# Substitutions in a minibinder against UPF0301 protein CBB66_04070

The target is the bacterial UPF0301 protein CBB66_04070.

Target sequence: MKKLSNNFLIPMPHVNDPIFKQSLIYVCSHDNDGAMGLIINKPISDSKLKEEADSILKETHLHQISPKPNVYFGGPVDLNMGIILHPLDYISKKTIKISKHIGVTSDSKILKDIVTGNGPSMFRLSIGYAGWSNGQLEDEFENGDWLIAPSNPEIIFNMPDEKKWNYINNKLGIDINQFSGHGGFA

Starting binder sequence: MMLKHVDKLIKKNSIEAGRFAFFLLVLGYAESDDPKQKKEIKKYIKKAGKILGSLYKKLYKLFSSILN

Predicted structure:
């Protein structure tokens, strides 16, 4: 199976897990030991969870940024971990390059650099990540759980989050009405 | 997937893991449209609550608009 870094994963409609259904996942790494991805279309800053997002911004000092950044639920693993997805106009010793355009950094230095005006031109703050152990993503593909789509920085950084899911699914030609027993329509 | 990860967190039997389990369960509850799934998630919230002790009441109150 081809390695999937720098692609989107899209759950098929039969995936009814409440935190992954209708999620758009950006694959940050995929090797023989497993995979790591970030959900990119689920801000926790919406009205139901706004207090949690505000608390996270205060803890990271990013509440000082104008306009106020969103906080994203990146996945269920390591929820105490803040992960910054950003263009490679910023690179630190801790930056993991995902493509020639995009990296992830998860240390206190990038937070300080953002606040002082020395950070990347744009960024996305996630808490937690989606993780797959050795062979797990490959098995889930064989079970028909995921589709793959090419990514690009414009979809990640500039497209409104609420439009990302339908945009990618329409581009792939997926008709979610095929799975009427799973309780959802696009 | 979520409930498998919640089970791992509950097995750690620590306040930090209990807080993370509670957060995931609240998020799953808010995102679910299935009454059976919501009922199952509430059972797990009670399990996480046993780990959280007195913190459980504070967290439940904080998210009561979602859980009620």
């Amino acid at each position: 199976m081809k390695k999937l870094s720098n692609n989107f994963l899209i759950p098929m409609p039969h995936v009814n897990d409440p935190i992954f259904k209708q999620s758009l996942i950006y694959v940050c790494s995929h090797d023989n030991d497993g995979a790591m991805g970030l959900i990119i279309n689920k801000p926790i800053s919406d009205s139901k969870l706004k207090e949690e997002a505000d608390s996270i911004l205060k803890e990271t000092h990013l509440h000082q940024i104008s306009p106020k950044p969103n906080v994203y639920f990146g996945g269920p693993v390591d929820l105490n971990m803040g992960i910054i997805l950003h263009p490679l106009d910023y690179i630190s010793k801790k930056t993991i390059k995902i493509s020639k355009h995009i990296g992830v950094t998860s240390d206190s230095k990038i937070l300080k650099d953002i606040v002082t005006g020395n950070g990347p031109s744009m960024f996305r703050l996630s808490i937690g990540y989606a993780g797959w152990s050795n062979g797990q993503l490959e098995d889930e593909f064989e079970n028909g759980d995921w589709l793959i789509a090419p990514s690009n920085p414009e979809i990640i950084f500039n497209m409104p989050d609420e439009k990302k899911w339908n945009y990618i699914n329409n581009k792939l030609g997926i008709d979610i009405n095929q799975f009427s027993g799973h309780g959802g329509f696009a | 997937m979520m409930l498998k990860h919640v089970d791992k967190l509950i097995k750690k039997n620590s306040i930090e893991a209990g807080r993370f389990a509670f957060f995931l369960l609240v998020l799953g509850y808010a995102e679910s449209d299935d009454p059976k799934q919501k009922k199952e998630i509430k059972k797990y919230i009670k399990k996480a609550g046993k780990i959280l002790g007195s913190l459980y009441k504070k967290l439940y109150k904080l998210f009561s608009s979602i859980l009620n």

All structures and effects on binding here are computed rather than measured, and reflect how a structure prediction model judges the interface.

1. The first candidate carries L27V in binder helix 2, where the leucine rests against target I19 and F73. The substitution is predicted to destabilize the complex, so the starting design remains the running best. No reliable bound pose emerges; valine may be too short to reach these hydrophobic residues, and it suits a helix less well.

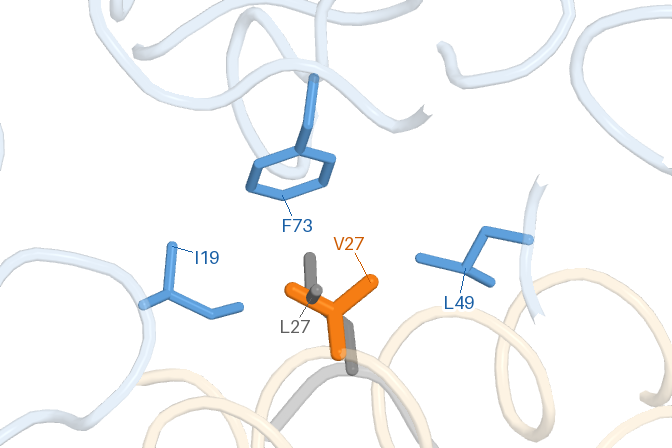
Binder L27V beside target I19, L49 and F73, with the old side chain gray, the new one orange and target residues blue. Here and below, any dashes link polar atoms that lie close in one sampled model; the text counts only contacts that most of the models share.

2. Q37L replaces a helix 3 glutamine that hydrogen-bonds to the backbone of target N16 and lies against P18. The prediction is a less stable complex, and Q37 stays. The binder cannot be placed with confidence, plausibly because a leucine side chain cannot supply that hydrogen bond.

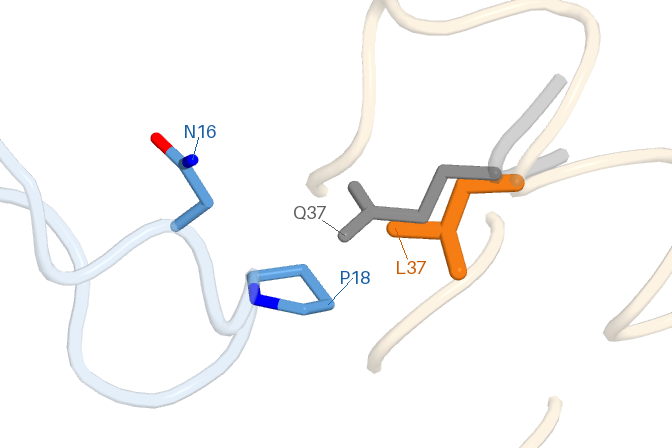
Binder Q37L with target N16 and P18.

3. F20Q changes a helix 2 phenylalanine in contact with target L79 and N80. This candidate is predicted to stabilize the complex and becomes the running best. Q20 still touches target L79, binder E16 gains a hydrogen bond to target N80, and binder F23 loses contact with L79. The benefit may come from this local rearrangement more than from glutamine itself.

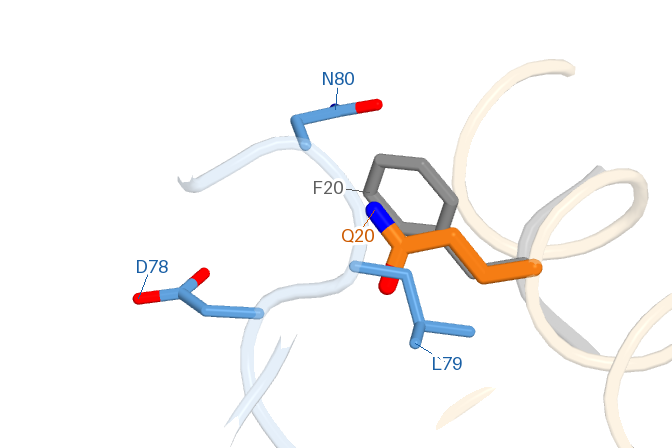
Binder F20Q next to target D78, L79 and N80.

4. K42L alters a lysine in binder helix 3 that has no consistent contact with the target. Predicted stability is essentially unchanged, and the substitution is not kept. Leucine finds no steady partner either, as expected for a position away from the interface.

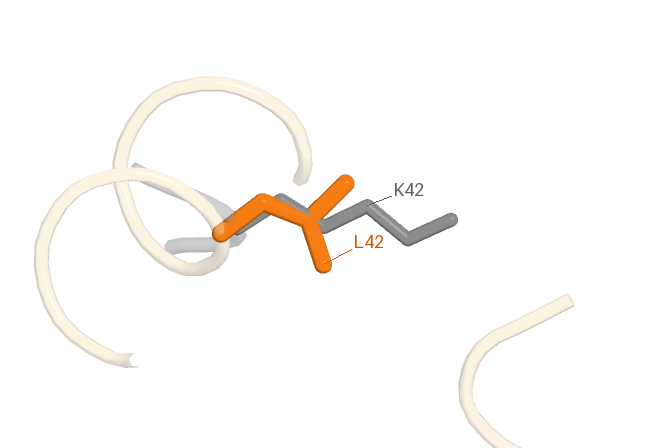
Binder K42L, with no target residue near enough to draw.

5. Q20K puts lysine in place of the glutamine touching target L79. It is predicted to destabilize the complex greatly and is dropped. There is no dependable pose to inspect, but a positive charge may be poorly accommodated between the target's hydrophobic L79 and the binder's own R19.

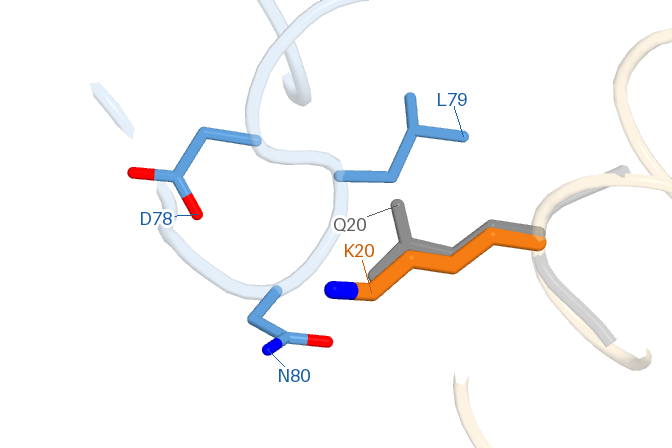
Binder Q20K alongside target D78, L79 and N80.

6. L27Q returns to binder L27, which contacts target F73 in the running best. A large destabilization is predicted, and leucine stays. The model settles on no trustworthy pose; a polar amide is probably costly to bury against an aromatic ring without a hydrogen-bonding partner.

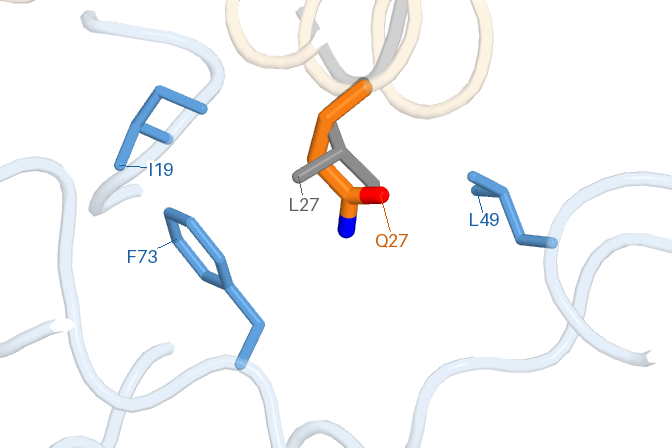
Binder L27Q with target I19, L49 and F73.

7. L27P swaps the same leucine, and its contact with target F73, for proline. The complex is predicted to be far less stable, so the running best stands. The binder's placement is again uncertain. Proline lacks the backbone NH that a helix relies on, and likely distorts helix 2 while also removing the leucine's packing.

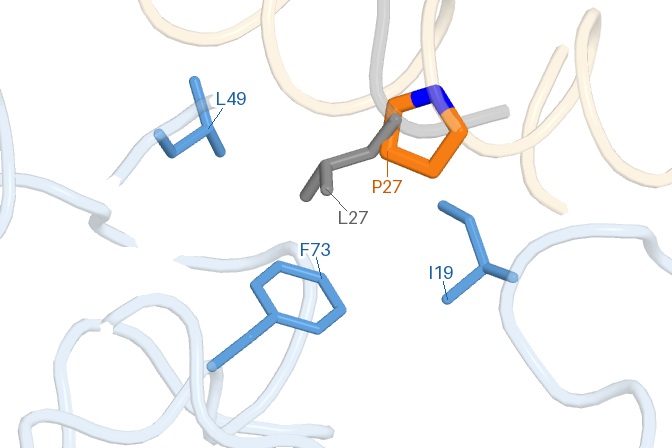
Binder L27P near target I19, L49 and F73.

8. L24E introduces glutamate where a helix 2 leucine nestles among target F73, P76 and L79. This is predicted to destabilize the complex severely and is discarded. No convincing pose results, most likely because a carboxylate would have to shed its water to enter this nonpolar patch.

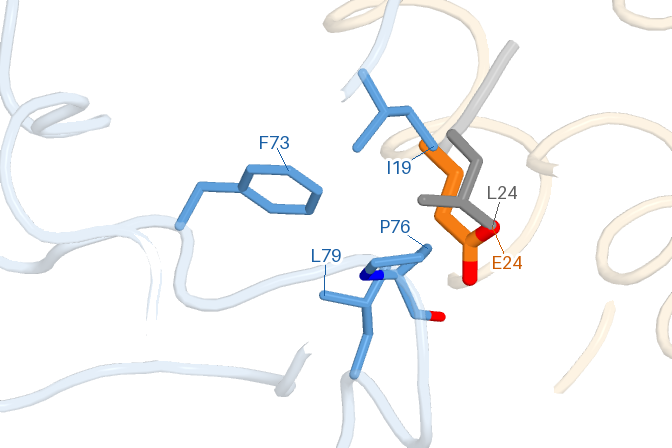
Binder L24E among target I19, F73, P76 and L79.

9. M2F changes a helix 1 methionine that touches target P18 and I19 and makes a backbone hydrogen bond to D17. The predicted effect is neutral, and M2 is retained. Phenylalanine preserves these interactions and also leans on target D17, suggesting that either hydrophobic side chain serves here.

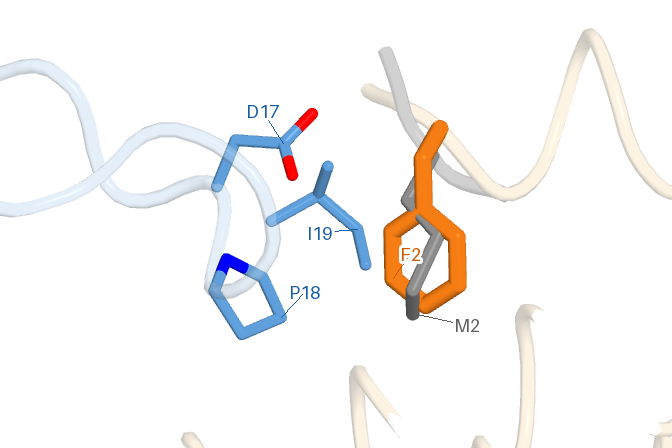
Binder M2F beside target D17, P18 and I19.

10. F63N replaces a helix 4 phenylalanine lying against target K48 and L49. The candidate is predicted to destabilize the complex and is set aside. Its pose is unreliable, but a small polar asparagine probably cannot cover the leucine and the lysine's hydrocarbon stem as the ring does.

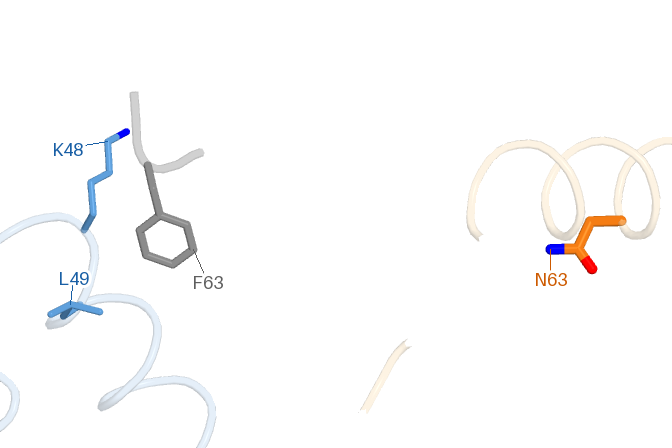
Binder F63N, with the variant laid onto the earlier design's pose, near target K48 and L49.

11. E31W changes a helix 2 glutamate that touches target P18, forms a salt bridge with target K42 and makes a backbone hydrogen bond to K21. The model predicts a more stable complex, and W31 joins Q20 in the running best. Tryptophan keeps the backbone bond and lies against target I19, K42 and F73, while binder L24 gains target I19 and loses L79. Extending the hydrophobic patch with a broad ring appears to outweigh the lost salt bridge.

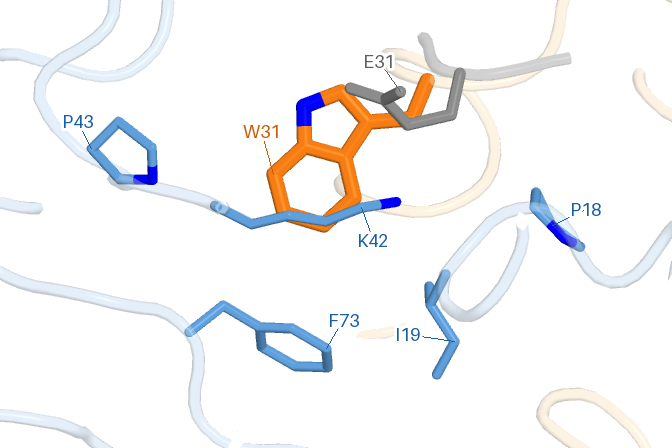
Binder E31W with target P18, I19, K42, P43 and F73.

12. L62K replaces a helix 4 leucine that only grazes target E51. It is predicted to stabilize the complex and is carried forward. K62 forms salt bridges with target E51 and E52, rests against K48 and makes a backbone hydrogen bond to it. Binder R19 also pairs with target E52, and binder F23 and V26 reach target L49, though binder I66 loses target K48. Matching the charge of this acidic stretch of target helix likely seats the neighboring residues better.

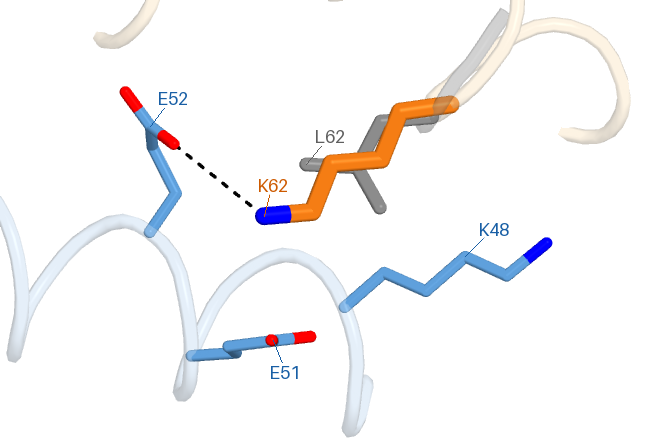
Binder L62K, with the old binder laid onto the new pose, beside target K48, E51 and E52.

13. G28I adds a branched side chain at a helix 2 glycine in faint contact with target P18 and I19. Predicted stability falls sharply, and glycine is kept. Isoleucine does press against both residues, but binder M1 loses target D17 and F20, and binder M2 loses its backbone hydrogen bond to D17. The added bulk seems to wedge this target loop away from the binder's N-terminus.

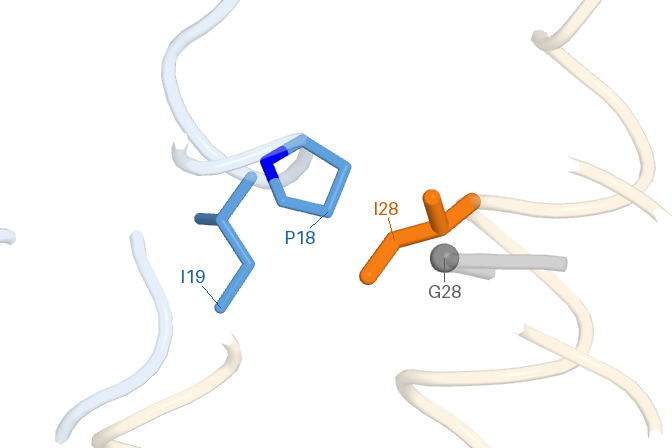
Binder G28I next to target P18 and I19.

14. Q20Y replaces the glutamine, which now both touches target L79 and hydrogen-bonds to its backbone. The complex is predicted to be about as stable as before, so Q20 remains. Tyrosine contacts target I56, L79 and N80, and this wider packing may offset the missing hydrogen bond.

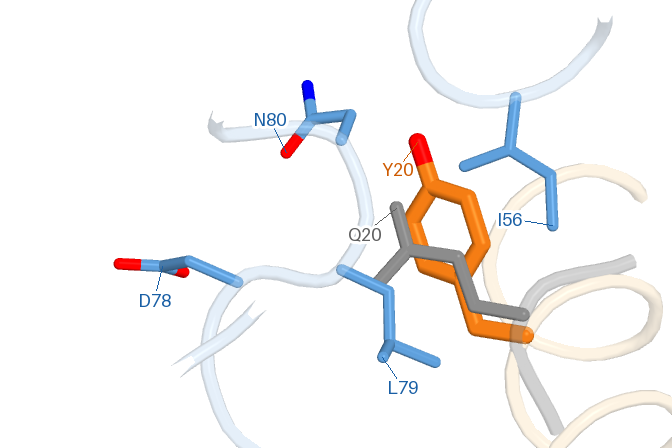
Binder Q20Y with target I56, D78, L79 and N80.

15. Q20A trims the same glutamine, with its packing and hydrogen bond at target L79, to a methyl group. Little changes in predicted stability, and the running best stands. Alanine scarcely reaches L79, so the glutamine's contacts appear dispensable. The contacts do not fully explain why phenylalanine fares worse, although that comparison involves an earlier design.

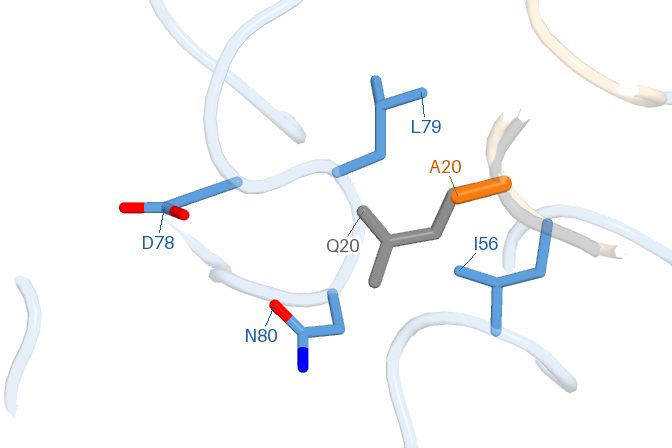
Binder Q20A near target I56, D78, L79 and N80.

16. H5V changes a helix 1 histidine that hydrogen-bonds to the backbone of target P76 and touches P76 and V77. It is predicted to neither stabilize nor destabilize the complex appreciably, and is not adopted. Valine retains only the packing against P76, implying that the histidine's other interactions add little on balance.

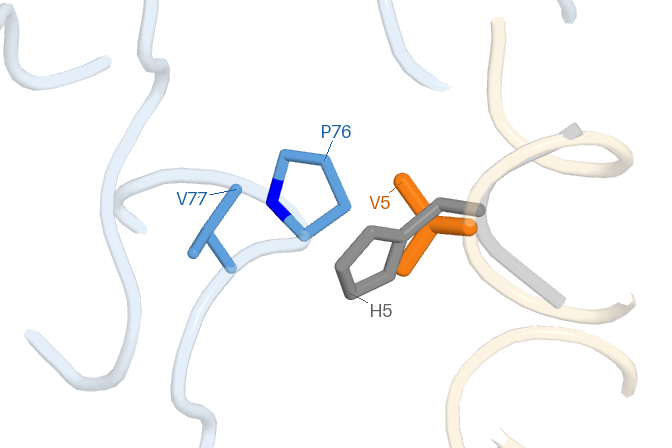
Binder H5V beside target P76 and V77.

17. F23V shrinks a helix 2 phenylalanine surrounded by target I44, L49, E52, A53, I56 and I127. Destabilization is predicted, and F23 stays. Valine touches only target L79. Binder R19 loses its salt bridge with target E52, binder V26 loses target L49, and binder F63 loses target K48, which binder I66 regains. The ring probably fills a pocket that holds the surrounding contacts in register.

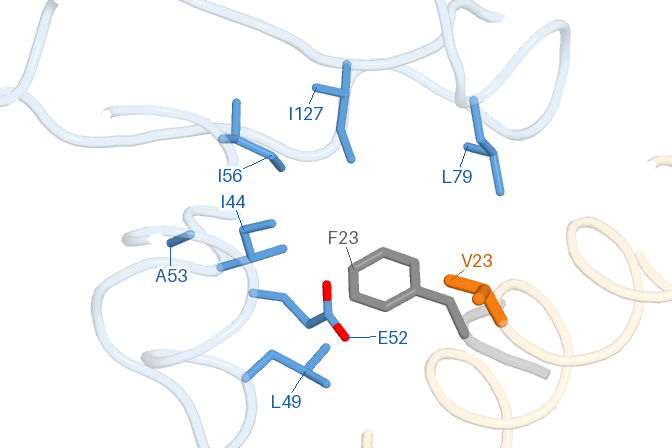
Binder F23V among target I44, L49, E52, A53, I56, L79 and I127.

The best design overall is candidate 12, which combines F20Q, E31W and L62K. Its complex is predicted to be far more stable than the starting one, and its interface is modelled with confidence.

Final binder sequence: MMLKHVDKLIKKNSIEAGRQAFFLLVLGYAWSDDPKQKKEIKKYIKKAGKILGSLYKKLYKKFSSILN

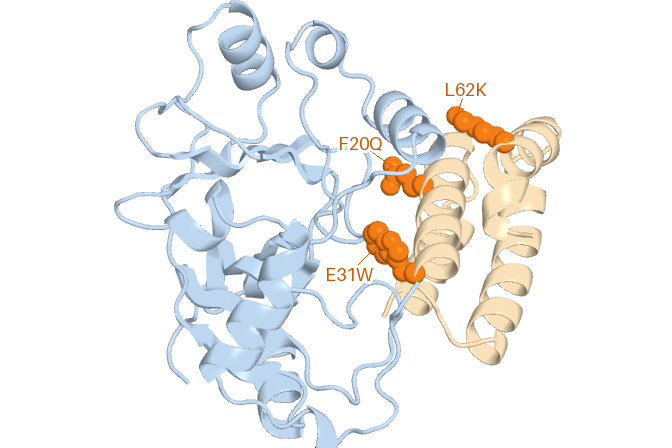
The whole final complex, with the target pale blue, the binder pale orange and the side chains that differ from the start as orange spheres.

Against this target, the predictions favor a hydrophobic face on binder helix 2. That means a large ring at position 23 for the pocket around target I44, L49, I56 and I127, leucines at 24 and 27 against target F73, and tryptophan at 31 across target I19, K42 and F73. Around this core, they favor phenylalanine at binder position 63 over target K48 and L49, lysine at 62 facing target E51 and E52, and glutamine at 37 to bond with the backbone of target N16.

Other binder positions are more permissive: 2 accepts phenylalanine, 5 valine and 42 leucine, while 20 does about equally well with glutamine, tyrosine or alanine. The predictions argue against lysine at 20, glutamate at 24, smaller or polar replacements in the hydrophobic core and at 63, proline at 27, leucine at 37, and bulk at 28, where glycine appears to leave room for target P18 and I19.